Biochemist: How does a small protein grip a surface where greasy helical side chains lie among carboxylates that are costly to strip of water? That is the problem posed by this site on a lipoprotein from Asticcacaulis.

The target is: MRYALFALTLIAVPLSACATTPAPVNAIAKEQPYAGIIKQAGKLKTRSDTYAKTPSLTLLTNEKFQAFTAEVGSLSEQNLKAHLDMKARGTDNDLKCVLKGVSIDLKLKHDALIAAKTDAELQHTLNELSALLSDNIDVITTPATVQSGMDCVLEFGVSGT

The starting minibinder is: QYSREEYREKFLELFKKYDKSGSGFLTQDELEAALKEFVQAFGLPADAKVKARLLAWQTADKYKAEQIFDLLLKNGIVPPSQ

The predicted pose of the binder on its target:
Amino acid sequence: MRYALFALTLIAVPLSACATTPAPVNAIAKEQPYAGIIKQAGKLKTRSDTYAKTPSLTLLTNEKFQAFTAEVGSLSEQNLKAHLDMKARGTDNDLKCVLKGVSIDLKLKHDALIAAKTDAELQHTLNELSALLSDNIDVITTPATVQSGMDCVLEFGVSGT
Amino acid sequence: QYSREEYREKFLELFKKYDKSGSGFLTQDELEAALKEFVQAFGLPADAKVKARLLAWQTADKYKAEQIFDLLLKNGIVPPSQ
Repeated sequence: MRYALFALTLIAVPLSACATTPAPVNAIAKEQPYAGIIKQAGKLKTRSDTYAKTPSLTLLTNEKFQAFTAEVGSLSEQNLKAHLDMKARGTDNDLKCVLKGVSIDLKLKHDALIAAKTDAELQHTLNELSALLSDNIDVITTPATVQSGMDCVLEFGVSGT
Repeated sequence: QYSREEYREKFLELFKKYDKSGSGFLTQDELEAALKEFVQAFGLPADAKVKARLLAWQTADKYKAEQIFDLLLKNGIVPPSQ
């Protein structure tokens, strides 16, 4: 009879918190090159997960897999470009550092894919790559959880040396 | 949720666990493993996870545990108290 009363739980839950919206997506996620990175990372994550289900060293000579690894390398370059864009903006020091970190890690995963010696090594790298691609999306779409201050470790290597 | 001392104690425990040579310094692979386990133990977010790997790459073989923990704080990998 009181099916409208399940709204009672909604009223109790969203009190004052109704001034809150769903967890905000970082506004920069809609801008280039960040929107492009998110889209590409999602596409490559799906492909990495698919390859990890049936890992085989024969993939290393497969033209579609070679194109996939080249796209991982390209995404590394896109994250580096995004890092330089953030550095020029001067508006988000944490994301600036994180994007450089993602770029470096994507290059390492690219190199490890190409250098794989066993099916198990290839699968392991594909699983790590999938997690990294998820992280690439999350660091752009989710506002920073902690602000580190003026400089990050990467900038220490340049300016603090 | 977690105190700075809780983070510090866990980090020092993991640092010692991975210090196979007993030198007081970790290799890059050892420090990456230690920080990966540290991030997992506290469920730290993606940005902290990426920062921790960067930190490992730049500080391996060069810094003692307490110096690395100070950098975890300074780079916002370890959240501020409260």

Structural biologist: Every structure and binding outcome here is a prediction, with no measured affinity behind it. The binder's third helix lies across the target. Its V50, L54 and W57 meet a largely nonpolar strip including target V98, G101 and I104, while its K49, K51 and R53 pair with target D135, D94 and D105, respectively.

Biochemist: What do R53M, L54Q and L55K do in that helix?

Structural biologist: Predicted binding is greatly reduced, and no reliable complex emerges. Methionine cannot keep the salt bridge to target D105, and glutamine puts a polar group where leucine met target G101 and L154. Binder L55 had no lasting contact. The replacements share the blame.

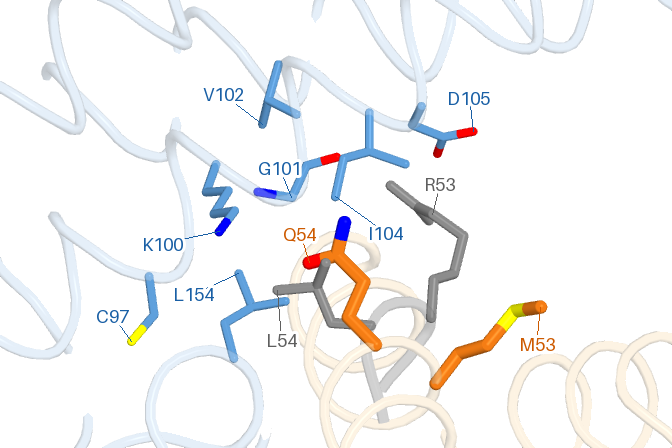
L54Q and R53M overlaid on the parent pose near target G101, D105 and L154, with old side chains gray, new ones orange and target residues blue. Throughout, dashed lines are the polar contacts of just the one model drawn; the description keeps to bonds found in a majority of the models.

Biochemist: And L54W, with N75V and G76S in and just after helix 4?

Structural biologist: The modelled interaction gets weaker. Tryptophan trades target G101 and L154 for K100, I104 and F156, while binder V75 and S76 settle against target M150 and S148. However, binder W57 loses target D105 and L108, and binder Q58 loses its hydrogen bond to the target L154 backbone. The larger ring may displace its neighbours.

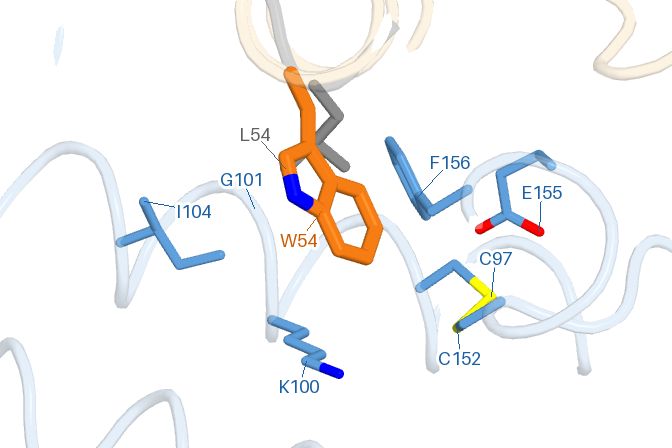
L54W beside target K100, G101, I104 and F156.

Biochemist: What about K49M alone?

Structural biologist: It is predicted to be deleterious. The salt bridge to target D135 dwindles to a glancing contact, and binder W57 again loses target D105 and L108. Methionine has similar reach but no charge, so the ion pair probably helps seat the helix.

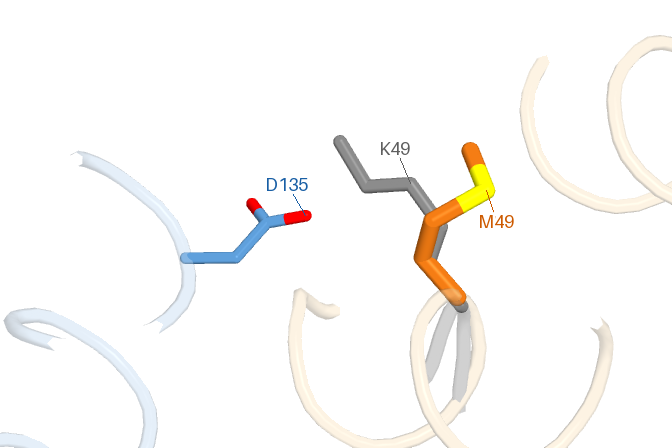
K49M beside target D135.

Biochemist: Take A46K and L55I in helix 3, with P80D in the tail.

Structural biologist: Predicted binding is reduced. Alanine rested against target D135, whereas lysine only grazes target T142. Binder I55 reaches target M150, and D80 has no steady partner. The pose shifts, giving binder D29 a salt bridge to target K109 but also an unfavourable neighbour in target E128. Binder V50 leaves target V98, G101 and V102, plausibly a costly loss.

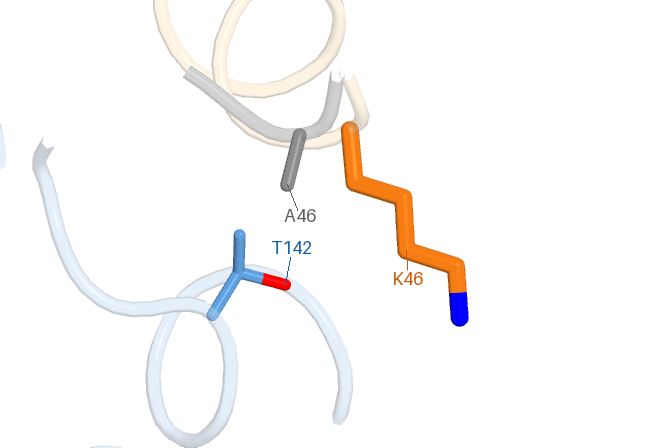
A46K near target T142, with the old binder overlaid on the new pose.

Biochemist: How does L54M fare?

Structural biologist: The modelled interaction gets stronger, and this becomes the parent sequence. Methionine keeps target G101 and gives up target L154, so added contacts do not explain it. Perhaps a flexible, unbranched chain fits better over the shallow spot that glycine leaves.

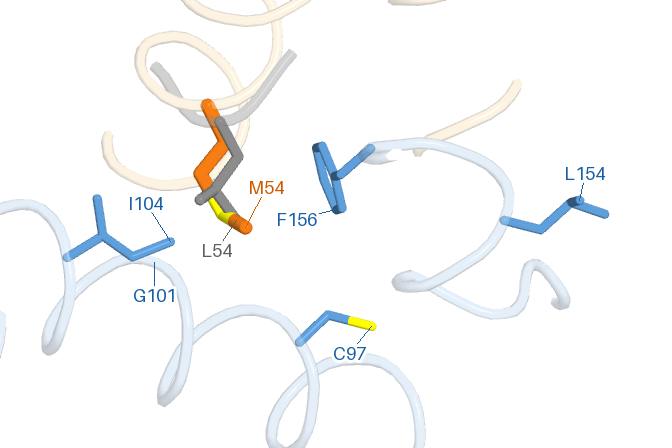
L54M among target C97, G101, I104 and L154.

Biochemist: On that parent, what of K51A, Q58F and P80V?

Structural biologist: They are predicted to be strongly deleterious, leaving the placement uncertain. Binder Q58 only brushed target E155, and binder P80 lay against target V146. I suspect K51A, since alanine cannot replace lysine's salt bridge to target D94 and its reach to V98, but that replacement is not isolated.

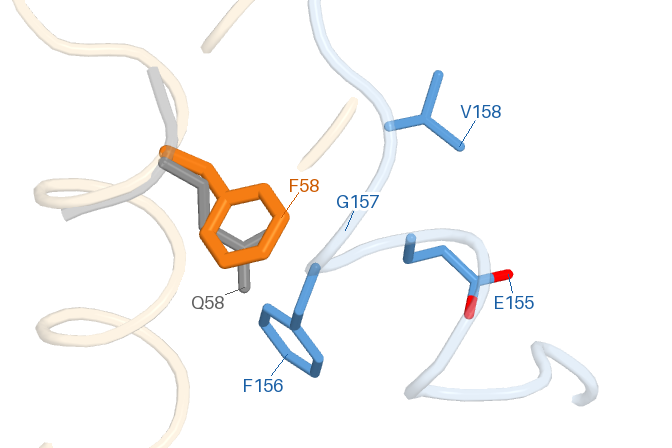
Q58F overlaid on the parent pose near target E155, F156 and G157.

Biochemist: Suppose we have M54F and L55F, plus K74L in helix 4?

Structural biologist: The modelled interaction gets much weaker, with no dependable arrangement. Adjacent rings might crowd the spot where binder M54 met target G101, though binder K74's contact with target M150 is also at stake.

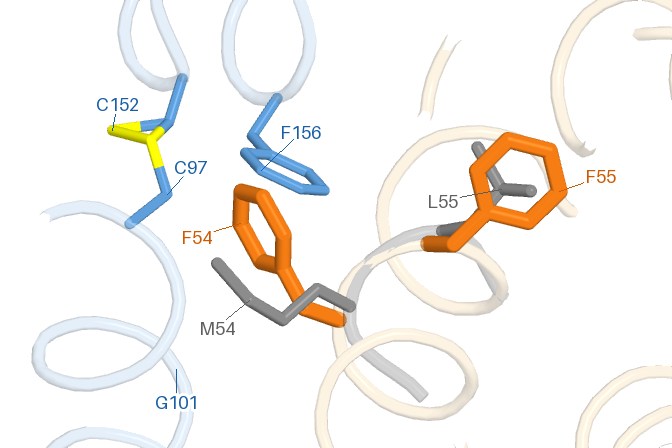
M54F and L55F overlaid on the parent pose near target C97, G101 and F156.

Biochemist: What does R53I do by itself?

Structural biologist: Predicted binding is sharply reduced, and the binder finds no convincing position. Isoleucine cannot form arginine's salt bridge to target D105, which this parent appears to depend on.

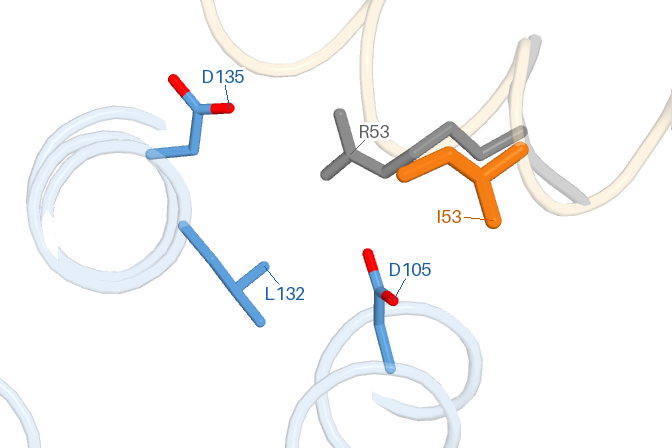
R53I overlaid on the parent pose near target D105, L132 and D135.

Biochemist: And Q58E, further along the helix?

Structural biologist: That is predicted to be neutral, so the parent stays. A faint contact with target E155 gives way to packing against target L154. This edge of the interface seems to tolerate a negative charge.

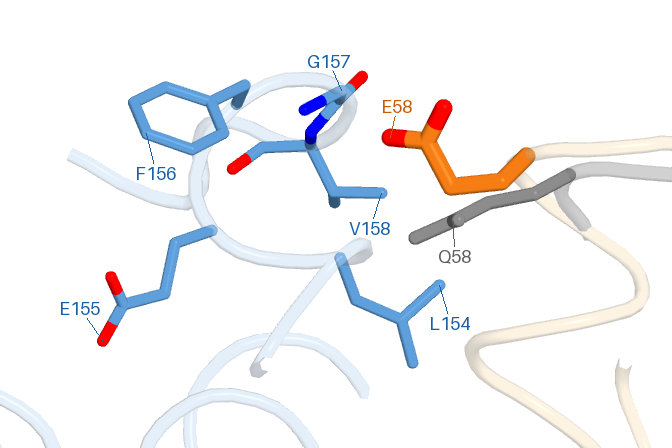
Q58E near target L154, E155 and G157.

Biochemist: How about K49N and L55N, with Y63F in the following loop?

Structural biologist: Predicted binding is heavily reduced, and no trustworthy complex forms. Binder L55 and Y63 had no steady partners, while asparagine cannot keep binder K49's ion pair with target D135. That fits K49M, although the other replacements may add damage, since asparagine is poor in helices.

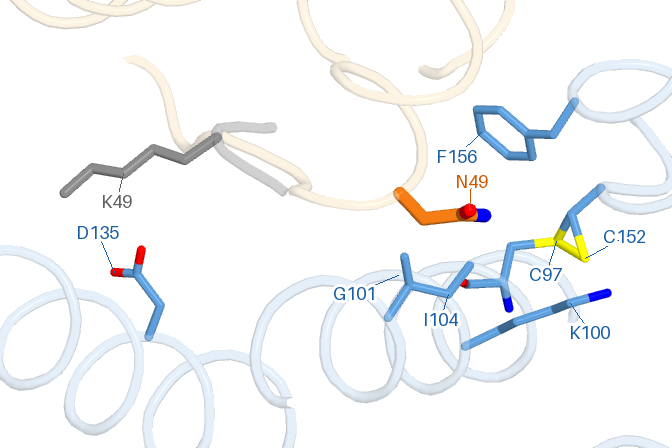
K49N overlaid on the parent pose, with target D135 among the residues drawn.

Biochemist: What happens with K51E, R53K and K74E?

Structural biologist: The modelled interaction gets far weaker, and the binding geometry is unresolved. Glutamate would repel target D94, which binder K51 paired with. Lysine at 53 keeps the charge facing target D105 but has less reach, and binder K74's contact with target M150 is altered too. Repulsion is a likely contributor.

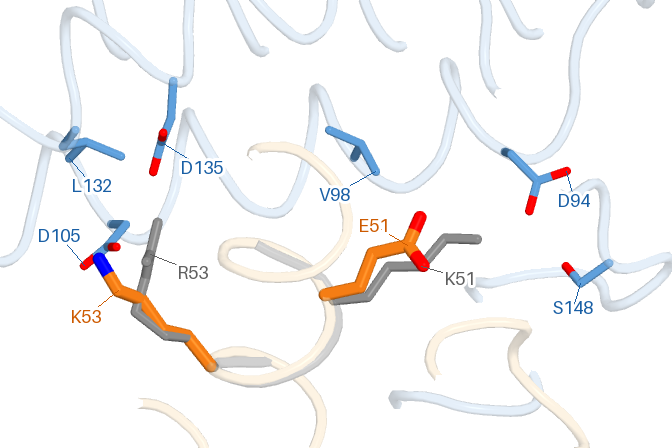
K51E and R53K overlaid on the parent pose near target D94, V98 and D105.

Biochemist: And A46V, at the start of helix 3?

Structural biologist: It is predicted to be deleterious. Valine keeps target D135 and adds D138 and V139, while binder P45 and D47 reach target T145 and binder L55 meets target F156. These gains do not explain the decline. Possibly the extra bulk shields carboxylates from water without pairing them.

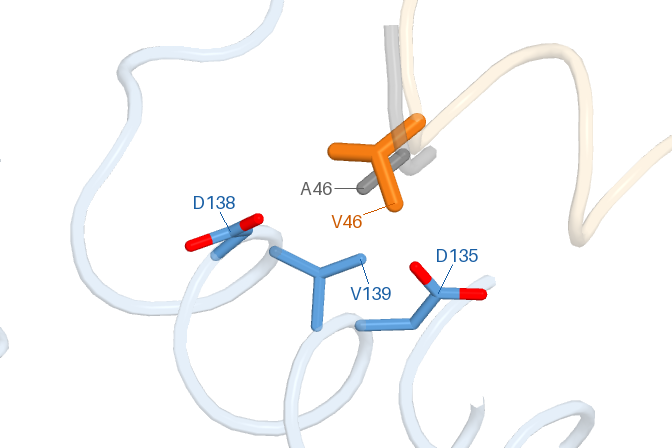
A46V beside target D135, D138 and V139.

Biochemist: What about K74V alone?

Structural biologist: Predicted binding is essentially unchanged, and the parent is kept. Lysine lay against target M150, whereas valine only skims it and target S148. That contact seems dispensable.

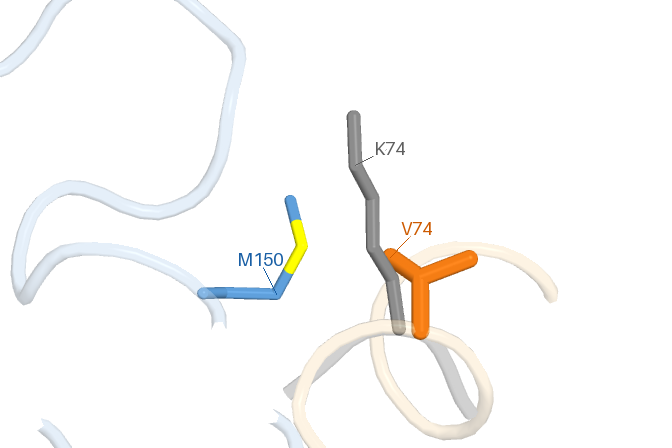
K74V beside target M150.

Biochemist: Consider D47S and K51E in helix 3, with Y63R.

Structural biologist: The combination is predicted to be severely deleterious, with no credible docking. Binder D47 only grazed target V98, V139 and A144, and binder Y63 had no stable contact. Reversing the charge facing target D94 is again the suspect, though again unisolated.

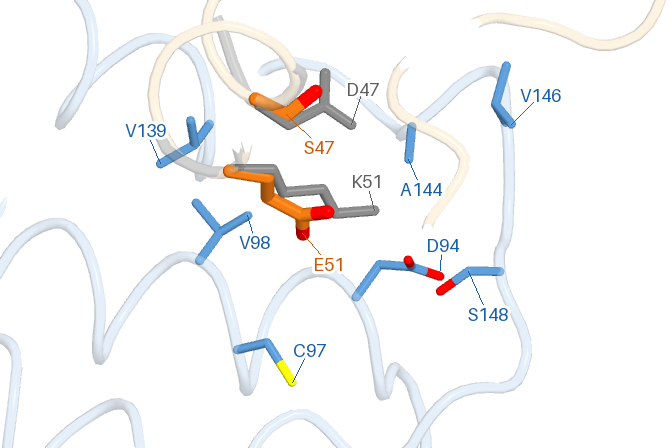
K51E and D47S overlaid on the parent pose near target D94, V98 and V139.

Biochemist: What comes of M54E, L55I and Q58V?

Structural biologist: The modelled interaction is about as strong as before, so the parent stands. Glutamate lies against target G101 and L154 and hydrogen-bonds to the G101 backbone. Binder V58 meets target V153 and L154, and I55 brushes V153. Binder Y63 and L71 also reach target V158, and binder N75 reaches target M150. Position 54 can therefore be polar, though the new packing may be offsetting a cost.

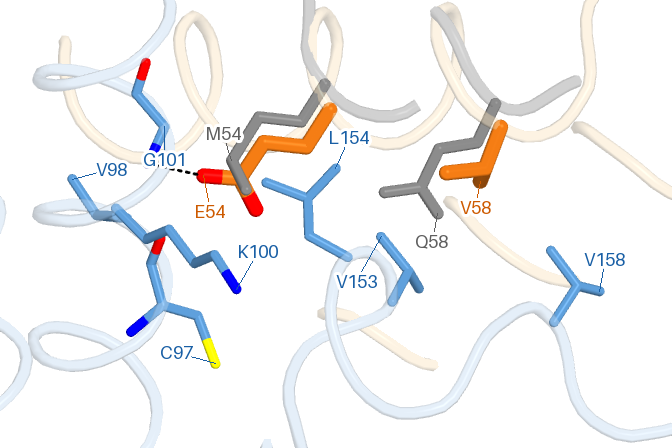
M54E and Q58V near target G101, V153 and L154.

Biochemist: And S21D in a loop, with D47R and T59V in helix 3?

Structural biologist: Predicted binding is improved, giving a new parent sequence. Where aspartate made only fleeting contacts, arginine forms salt bridges with target D92 and D94, lies along L95, V98 and V139, and hydrogen-bonds to the backbones of V139 and T142. The pose shifts, and binder N75 gains a hydrogen bond to the target V153 backbone. Positions 21 and 59 have no steady contacts before or after, so arginine, with its greasy stem and charged tip, is the likeliest cause, though not proven.

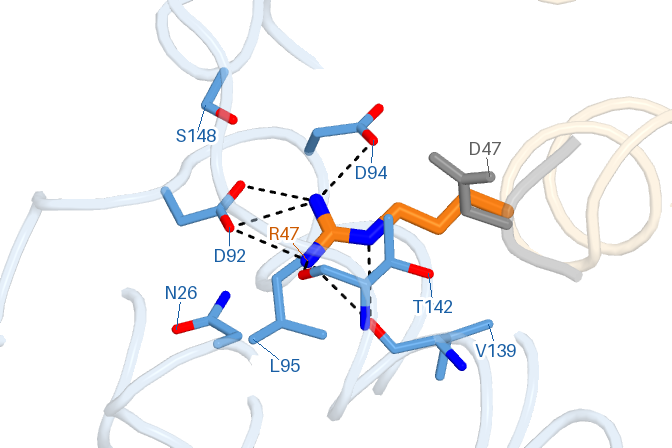
D47R among target D92, D94, L95, V139 and T142.

Biochemist: From there, what do A33S in helix 2, R53I and L71Q in helix 4 do?

Structural biologist: They are predicted to be beneficial and are carried forward. Isoleucine gives up the salt bridge and merely grazes target D105. Binder S33 and Q71 have no steady partners, the old L71 having only brushed target L154. Binder W57 gains target L108, while binder N75 loses its backbone hydrogen bond. These contacts hardly explain the gain. R53I was very damaging earlier, so context matters: perhaps binder R47 now anchors the helix well enough to spare that bridge.

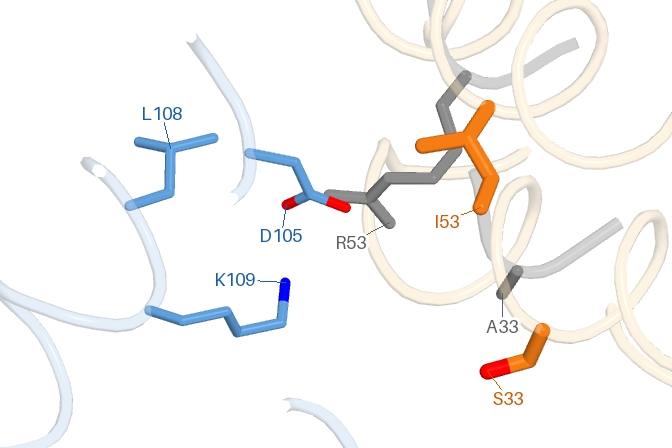
R53I and A33S, with target D105, L108 and K109.

Biochemist: What about A46L, L55F and Q58S?

Structural biologist: The modelled interaction gets dramatically weaker, and no pose can be trusted. Binder A46 sat against target D135 and D138, binder Q58 met target G157, and binder L55 had no steady contact. Crowding at 46 would fit the valine and lysine variants, but the other replacements could contribute.

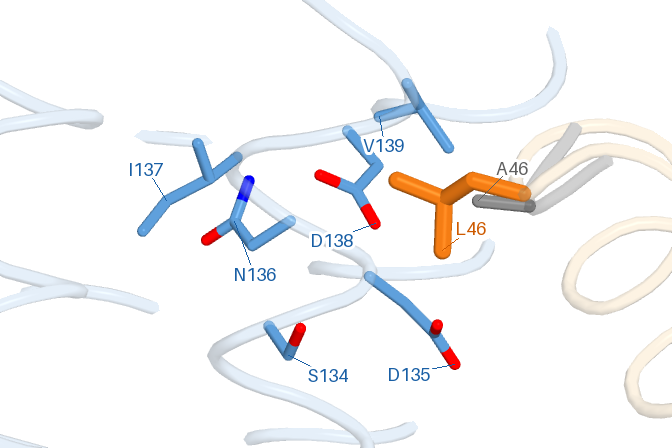
A46L overlaid on the parent pose near target D135, D138 and V139.

Biochemist: Which design comes out best overall?

Structural biologist: The one carrying S21D, A33S, D47R, R53I, L54M, T59V and L71Q. Its predicted binding is greatly improved over the start, and its interface is modelled with confidence.

Its sequence is: QYSREEYREKFLELFKKYDKDGSGFLTQDELESALKEFVQAFGLPARAKVKAIMLAWQVADKYKAEQIFDQLLKNGIVPPSQ

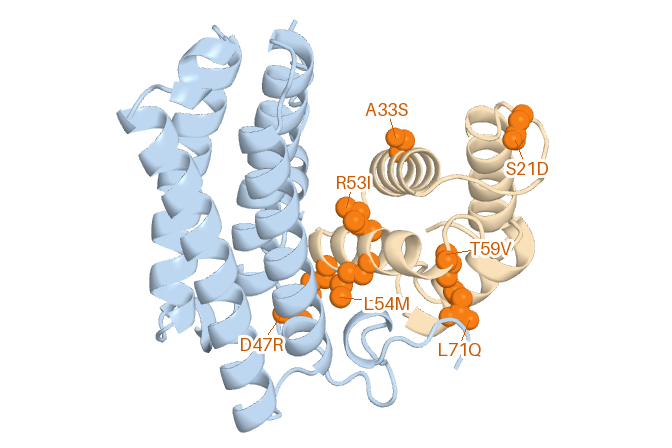
The final complex, with the target pale blue, the binder pale orange and side chains that differ from the start as orange spheres.

Biochemist: So what does this target want from a binder?

Structural biologist: The predictions favor a helix with a nonpolar centre bordered by long, positive side chains. Binder V50 covers target V98, G101 and V102, flexible M54 covers C97 and G101, and broad W57 spans G101, I104, D105 and L108. Around them, binder R47 pairs with target D92, K51 with D94, K49 with D135 and, from helix 2, K36 with E128. R47 also supplies nonpolar contact and backbone hydrogen bonds.

They favor keeping binder position 46 small and 49 positive. Variants with rings at 54 or without lysine at 51 fare poorly, although always alongside other replacements. Positions 58 and 74 allow some variation, while arginine at 53 appears expendable only in the right background. Avoid judging a replacement by added contacts alone, since these can accompany weaker predicted binding.